# Designing an antibody Fv against the VCA0042 PilZ domain

The target is the PilZ domain of the *Vibrio cholerae* cyclic di-GMP binding protein VCA0042: QLRKEPRFELNLAGKVLFDEHRGDCELRDLSRSGCRFITPPLGKTYQVGDLVALEIFSDLRGTKTFPPLTGKICNLQRSLHHARYGLEFNEEGRNNAKNL

The starting Fv, numbered sequentially along each chain: VH: QVQLQESGPGLVKPSQTLSLTCSFSGFSLDDDDIAVGWIRQPSGKGLEWLAHIGAADKTHYNPSLKSRLTISKDTSKNQVSLKITSVTAADTAVYFCARIDRILRTFDSWGQGTLVTVSS VL: DIQMTQSTSSLSASVGDRVTITCRASQSIDNLLNWYQQKPGKAVKLLIYWDAFLESGVPSRFSGSGSGTDYTLTISSLQQEDFATYFCQQALKYSFTFGQGTKLEIK

Backbone model:
Amino acid sequence: QLRKEPRFELNLAGKVLFDEHRGDCELRDLSRSGCRFITPPLGKTYQVGDLVALEIFSDLRGTKTFPPLTGKICNLQRSLHHARYGLEFNEEGRNNAKNL
Amino acid sequence: QVQLQESGPGLVKPSQTLSLTCSFSGFSLDDDDIAVGWIRQPSGKGLEWLAHIGAADKTHYNPSLKSRLTISKDTSKNQVSLKITSVTAADTAVYFCARIDRILRTFDSWGQGTLVTVSS
Amino acid sequence: DIQMTQSTSSLSASVGDRVTITCRASQSIDNLLNWYQQKPGKAVKLLIYWDAFLESGVPSRFSGSGSGTDYTLTISSLQQEDFATYFCQQALKYSFTFGQGTKLEIK
Repeated sequence: QLRKEPRFELNLAGKVLFDEHRGDCELRDLSRSGCRFITPPLGKTYQVGDLVALEIFSDLRGTKTFPPLTGKICNLQRSLHHARYGLEFNEEGRNNAKNL
Repeated sequence: QVQLQESGPGLVKPSQTLSLTCSFSGFSLDDDDIAVGWIRQPSGKGLEWLAHIGAADKTHYNPSLKSRLTISKDTSKNQVSLKITSVTAADTAVYFCARIDRILRTFDSWGQGTLVTVSS
Repeated sequence: DIQMTQSTSSLSASVGDRVTITCRASQSIDNLLNWYQQKPGKAVKLLIYWDAFLESGVPSRFSGSGSGTDYTLTISSLQQEDFATYFCQQALKYSFTFGQGTKLEIK
């Protein structure tokens, strides 16, 4: 009865904007309603409920050709090598995800 | 549709407190993504952000004016209010309220503005 | 605070011209720059967010570009309805600041 949305795996460099902080991230998967991304283990940590924007780059030079993916952190999992986050899109983020 | 409208006194005497109210519709301040803020524009000059307030009573004030500003909200009435104490002629301006997207940091819907003149 | 400077206070152009309006930040803002249009007696309108992305309903003749501290708004073929004052705004710090505005006058 519960069918999950398709998720598309990918590896795209980007930045996560939260508050006045911009940190490195890597987008790891994407669906219509959300995405997952990772950050360096020693960098800024984000919490469930944090409102963030992801700037996803279209090339290795950091070119921004996609509008930001916006929403709220809905889960997190830390490991020795990465902090991994789930992002649930708001309406703007869902609209912008179509462009990826 | 999103609409915002400013209400203010028109004329205020120096040293008094200027009180402004923003009434809005088409969105709610219960939404974590959203804030309402105040921006002013003296005649022939640029825009100066004053303050904004979002969900969970998160407030931000222009540091150069912070001691004179108080922003508040009434979520049930869809209203945001601003008070500016000890006004002078330098506070004469058109005052706008606007919806702020807290994630994108955009002022994405504005009221039409209300003129406030500080004159003895 | 981040100071935003629009060094040109007004410029004149004809319908059909390509027009550029510049904005400079006092420090790097990483393309977190928005553009607004103000017409007399009307509400201010968001045109472009984060340097390059058009707000819904904004004509494609408007575009933004820039990096670091230097940003431009371009109108590729000026229309009669584009005469207005244009403001930039930095979106990096919540102590928001705007440029002084550039008034575009149509000959």

Every structure and outcome here is computed, and none has been confirmed by experiment.

## The light-chain loops and CDR-H3

Problem 1. The starting design is our template, the best so far. Its light-chain W50 rests against target L17, A53, E55 and P68. Does W50L improve binding?

Solution. No, predicted binding declines. Leucine reaches only L17, and light-chain Y49 loses its hydrogen bond to target E92. The broad indole probably spans a surface that leucine cannot.

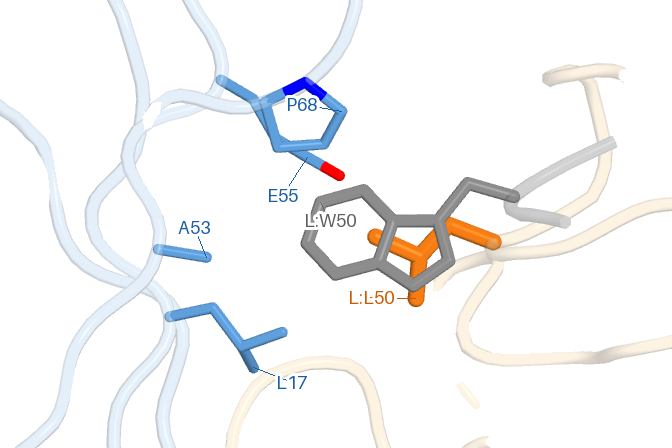
Light-chain W50L, with the old side chain gray, the new one orange, and target L17, A53, E55 and P68 blue. Only one of the repeated predictions is pictured each time, with dashes for its possible hydrogen bonds; the text counts only contacts that most of the models share.

Problem 2. Light-chain Y94 lies against target D19 and E20, its backbone hydrogen-bonded to E20. Should Y94L be avoided?

Solution. No, it boosts predicted binding and joins the template. Leucine keeps the same contacts, so they do not explain the gain.

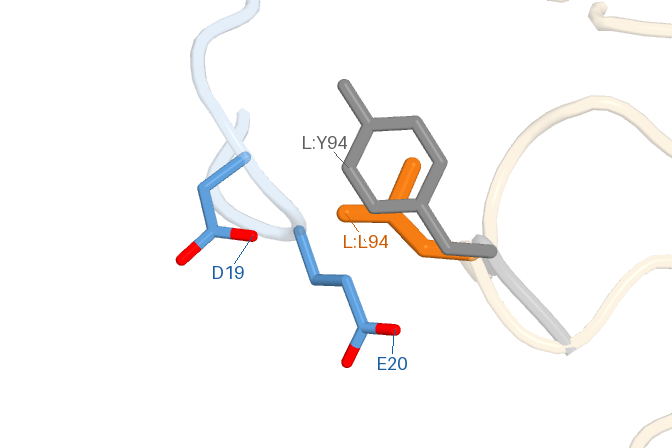
Light-chain Y94L beside target D19 and E20.

Problem 3. Heavy-chain R105 touches target L17 and hydrogen-bonds to the D19 backbone, while light-chain K93 touches target E20. Would R105H with K93R make a stronger or weaker candidate?

Solution. Neither; together they are predicted to be neutral, and the template stays. H105 contacts L17 and D19, and R93 still meets E20. Ring packing may offset the lost hydrogen bond.

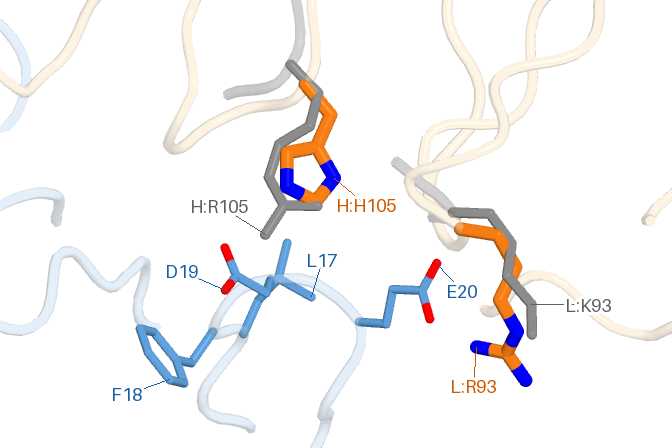
Heavy-chain R105H and light-chain K93R beside target L17 to E20.

Problem 4. Heavy-chain R102 grazes target L51, L104 meets target T70 and E92, and R105 meets target L17 and D19. Light-chain F53 covers target F66 to P68. Does the variant with R102Y, L104S, R105E and F53W bind better or worse?

Solution. Far worse, as modelled. The binder cannot be placed reliably, so its new contacts are unknown. Losing a hydrophobic leucine and bringing an acid near D19 are plausible causes, though neither is isolated.

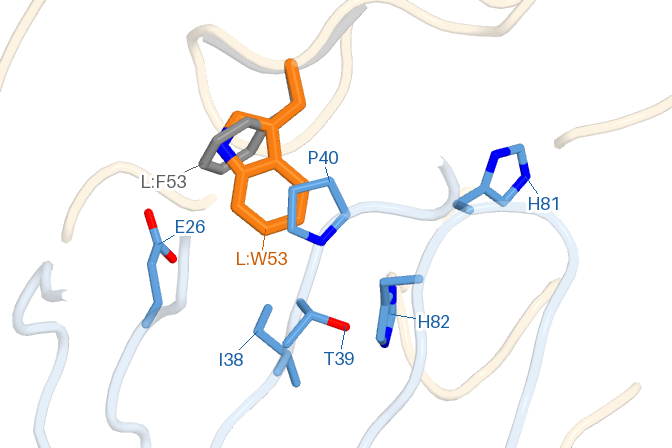
Light-chain F53W, with the old binder laid onto the new pose, near target E26, I38 to P40, H81 and H82.

## Around the target's D19–E20 loop

Problem 5. Light-chain A91 has no lasting target contact, while light-chain L94 meets target D19 and E20. Does A91S with L94Y improve on the template?

Solution. No, predicted binding falls sharply. Neither position changes its contacts, but heavy-chain L104 leaves target T70, among other shifts. Undoing trial 2 probably explains part of the drop.

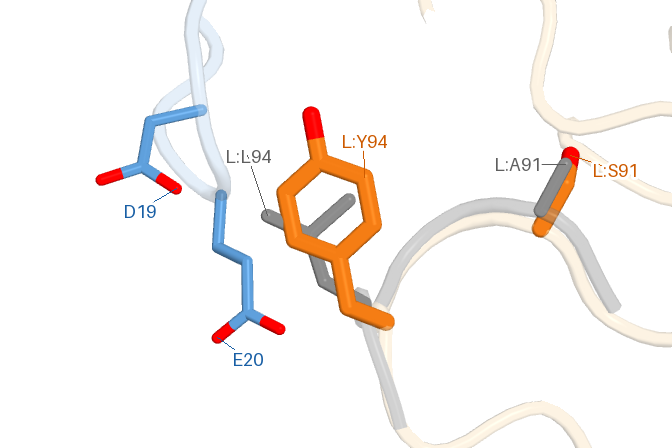
Light-chain L94Y and A91S with target D19 and E20.

Problem 6. Heavy-chain A55 and I100 lack steady target contacts, whereas heavy-chain R105 and light-chain K93 engage target L17, D19 and E20. Should the combination A55I, I100V, R105N and K93R be avoided?

Solution. Yes, computed binding drops steeply. R93 gains a hydrogen bond to the E20 backbone, but N105 loses hold of the target. Asparagine may be too short, though the other mutations could contribute.

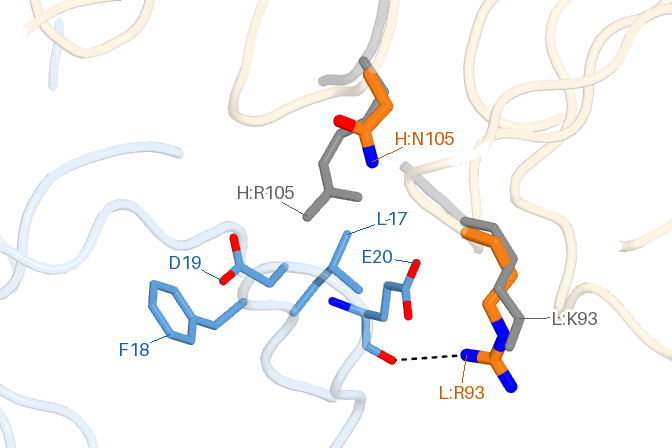
Heavy-chain R105N and light-chain K93R with target L17 to E20.

Problem 7. Take heavy-chain A55S and D108A with light-chain D51A and L94Y. Of the old residues, only L94 steadily touches the target, at D19 and E20. Is this candidate stronger or weaker?

Solution. Weaker, the prediction suggests. Y94 keeps only its backbone hydrogen bond, and heavy-chain R105 leaves target L17. The result fits a preference for leucine at 94 without isolating it.

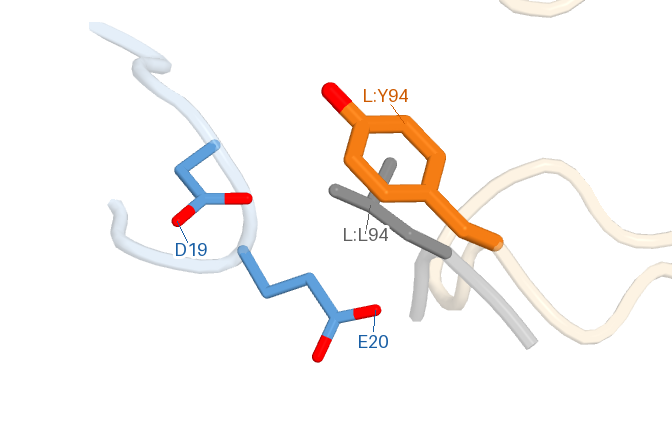
Light-chain L94Y beside target D19 and E20.

## Charged and polar contacts

Problem 8. Heavy-chain D32 touches target L51 and forms a salt bridge with target K72; heavy-chain I100 has no steady contact. Light-chain K93 meets target E20, which light-chain S95 only brushes. Does the variant with D32E, I100V, K93R and S95P bind better or worse than the template?

Solution. Much worse, by prediction, with no trustworthy pose to inspect. A longer acid might misplace the salt bridge, or proline might distort CDR-L3.

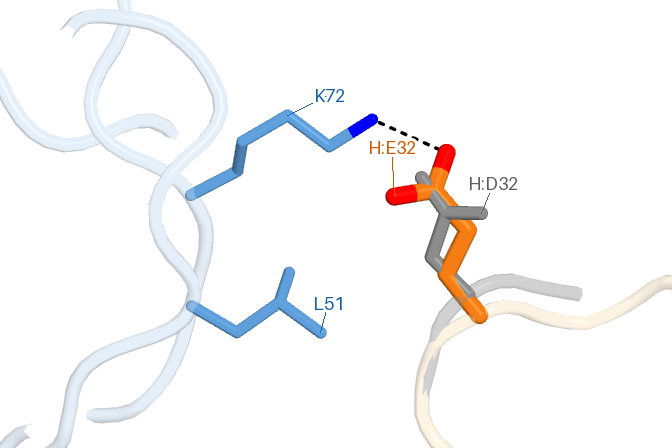
Heavy-chain D32E with target L51 and K72.

Problem 9. Light-chain N31 lies against target K64. Does N31D improve binding?

Solution. No, modelled binding declines. Yet D31 forms a salt bridge with K64, and light-chain K93 forms another with target E20. These contacts leave the loss unexplained, although exposed charge pairs often barely repay the cost of shedding water.

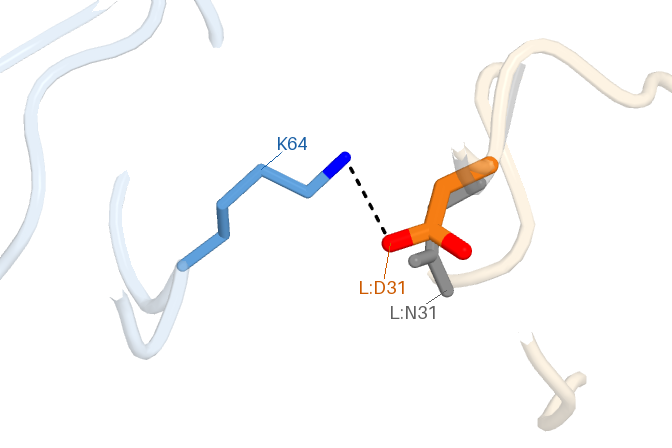
Light-chain N31D beside target K64.

Problem 10. Heavy-chain R105 touches target L17 and bonds to the D19 backbone. Should R105K be avoided?

Solution. Not necessarily; it is predicted to be neutral, and the template keeps arginine. Lysine preserves the hydrogen bond and leans on D19 instead of L17, apparently an even trade.

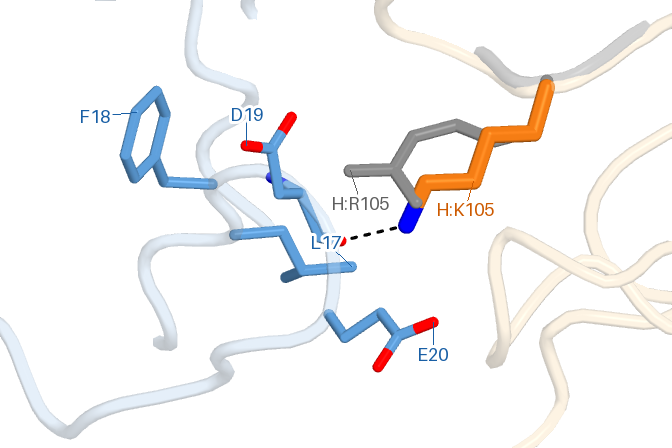
Heavy-chain R105K beside target L17 to E20.

Problem 11. Heavy-chain G54, A55 and D101 make no steady target contact, and light-chain K93 touches target E20. Would G54A, A55V, D101Y and K93R give a stronger or weaker candidate?

Solution. Weaker, as computed. Y101 hydrogen-bonds to target T70, N90 and E92, but heavy-chain L104 loses T70 and E92, and R93 scarcely reaches E20. Tyrosine may gain its bonds by displacing useful packing.

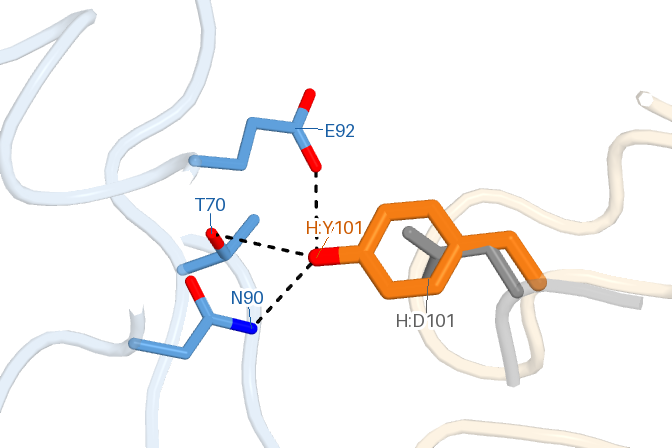
Heavy-chain D101Y with target T70, N90 and E92.

Problem 12. Consider heavy-chain A55S and A56E with light-chain A52T and L94R. The alanines lack steady contacts, while L94 rests on target D19 and E20. Does this variant bind better or worse?

Solution. Worse; expected binding drops. R94 keeps the backbone bond and forms a salt bridge with D19, but leucine's packing is gone. Fit may matter more than charge here, though the accompanying mutations cloud the comparison.

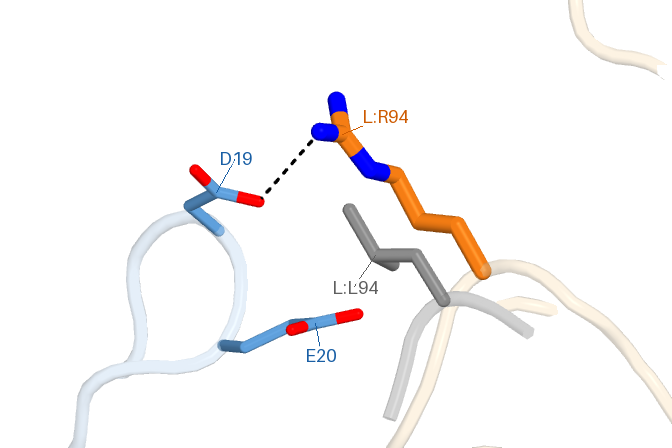
Light-chain L94R beside target D19 and E20.

## CDR-H3 and the surrounding loops

Problem 13. Heavy-chain A55 and light-chain A52 have no steady contacts; heavy-chain R105 and light-chain K93 engage target L17, D19 and E20. Do A55V, A52R, R105H and K93R improve binding?

Solution. Yes, predicted binding improves slightly, and all four enter the template. H105 and R93 sit as in trial 3, while R52 forms a salt bridge with target E55. Since that trial was neutral, A52R or A55V probably tips the balance.

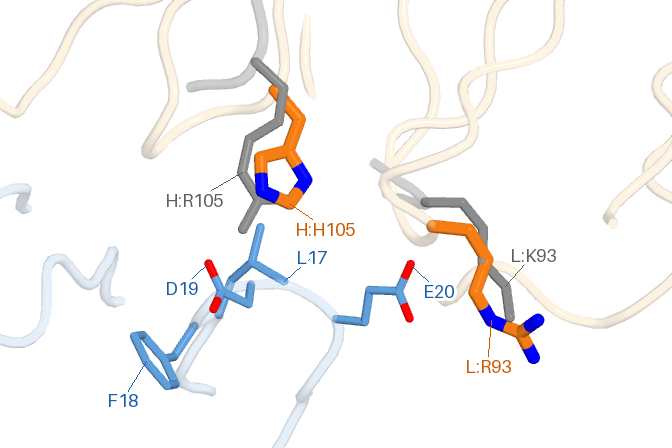
Heavy-chain R105H and light-chain K93R with target L17 to E20.

Problem 14. Heavy-chain I103 nestles against target L51, V52, A53 and T70. Should I103V be avoided?

Solution. Not necessarily; modelled binding is about the same, and isoleucine stays. Valine reaches the same strand residues, suggesting that either branched hydrophobic side chain suits this largely nonpolar patch.

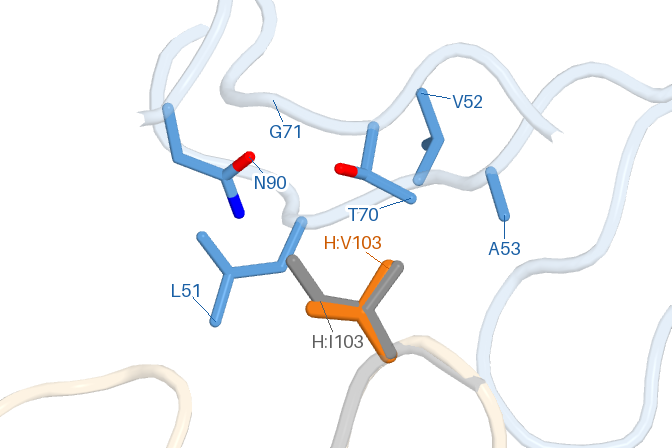
Heavy-chain I103V with target L51 to A53, T70, G71 and N90.

Problem 15. Heavy-chain H105 touches target L17 and D19. Light-chain L92 brushes target D19, E20 and R22; light-chain R93 and L94 meet E20, and L94 also D19. Would H105R, L92H, R93Y and L94Y make a stronger or weaker candidate?

Solution. Far weaker, the prediction suggests. R105 and Y94 hydrogen-bond to D19, but Y94 loses E20, which H92 and Y93 only graze. Three adjacent aromatic rings may fit the acidic loop poorly.

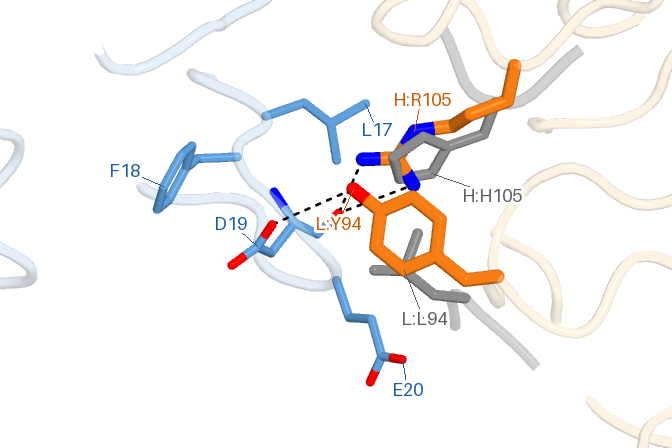
Light-chain L94Y and heavy-chain H105R with target L17 to E20.

Problem 16. Light-chain S95 just brushes target E20. Does S95K bind better or worse than the template?

Solution. Worse; computed binding drops. Lysine finds no steady partner, heavy-chain H105 leaves target L17, and light-chain D30 loses a salt bridge to target K15. The longer side chain may unsettle the neighbouring loops.

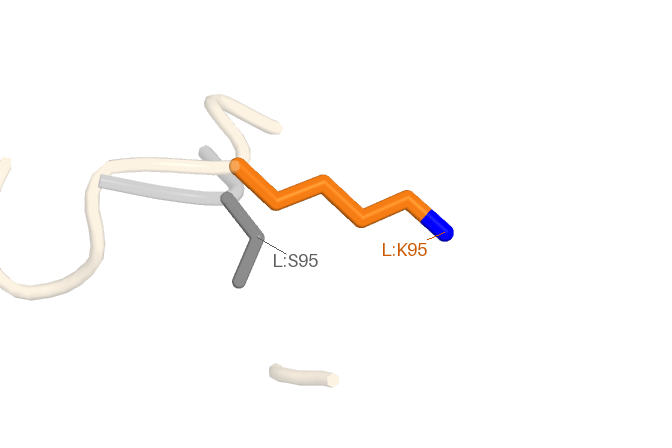
Light-chain S95K, with no target residue close enough to draw.

Problem 17. Heavy-chain D33 touches and hydrogen-bonds to target N90, while heavy-chain D101 now sits near the like-charged target E92. Does D33E with D101N improve binding?

Solution. Yes, predicted binding improves, and both join the template. E33 keeps N90 and also reaches target L51, while neutral N101 only brushes E92. Added packing, relieved repulsion or both could be responsible.

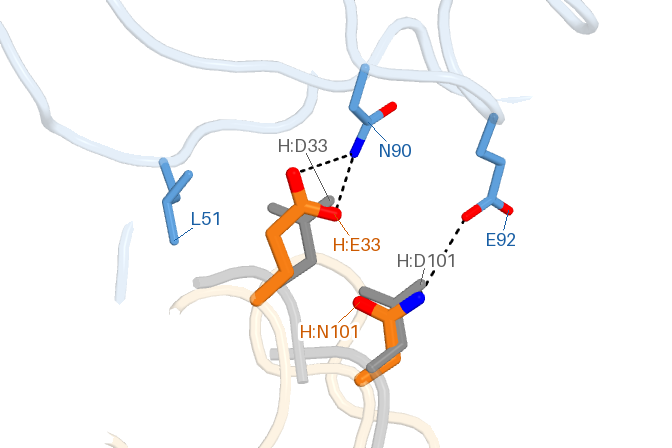
Heavy-chain D33E and D101N with target L51, N90 and E92.

## What this target wants from a binder

The best design carries heavy-chain D33E, A55V, D101N and R105H with light-chain A52R, K93R and Y94L. Its interface is confidently modelled, and it is predicted to bind far better than the start.

Its sequence: VH: QVQLQESGPGLVKPSQTLSLTCSFSGFSLDDDEIAVGWIRQPSGKGLEWLAHIGVADKTHYNPSLKSRLTISKDTSKNQVSLKITSVTAADTAVYFCARINRILHTFDSWGQGTLVTVSS VL: DIQMTQSTSSLSASVGDRVTITCRASQSIDNLLNWYQQKPGKAVKLLIYWDRFLESGVPSRFSGSGSGTDYTLTISSLQQEDFATYFCQQALRLSFTFGQGTKLEIK

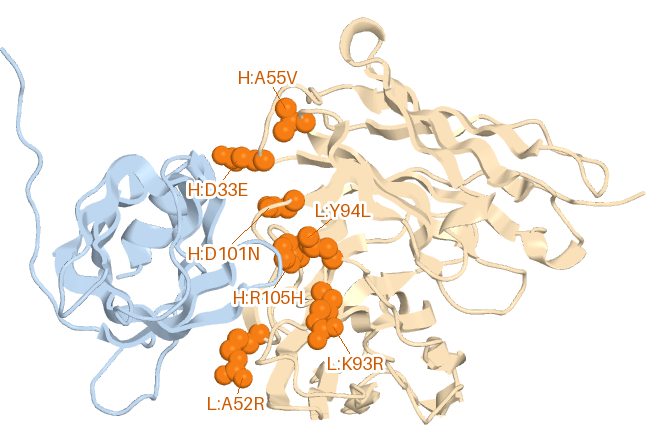
The final complex, with the target pale blue, the binder pale orange and side chains changed from the start as orange spheres.

The predictions favor a hydrophobic centre. Light-chain W50 spans target L17, A53, E55 and P68, with light-chain Y49 and F53 also on P68. Heavy-chain 103 takes isoleucine or valine against target L51, A53 and T70, and heavy-chain L104 covers target P68 and T70.

Along the target's D19–E20 loop, they favor leucine at light-chain 94 and accept histidine, arginine or lysine at heavy-chain 105. Heavy-chain D32 pairs with target K72, and light-chain D30 with target K15 and R22. Heavy-chain E33 and neutral N101 are favored together, facing target N90 and E92.

The predictions argue against shrinking light-chain W50 to leucine, crowding CDR-L3 with aromatics or placing lysine at light-chain 95. A new salt bridge or hydrogen bond does not by itself promise better predicted binding, especially when existing packing is lost.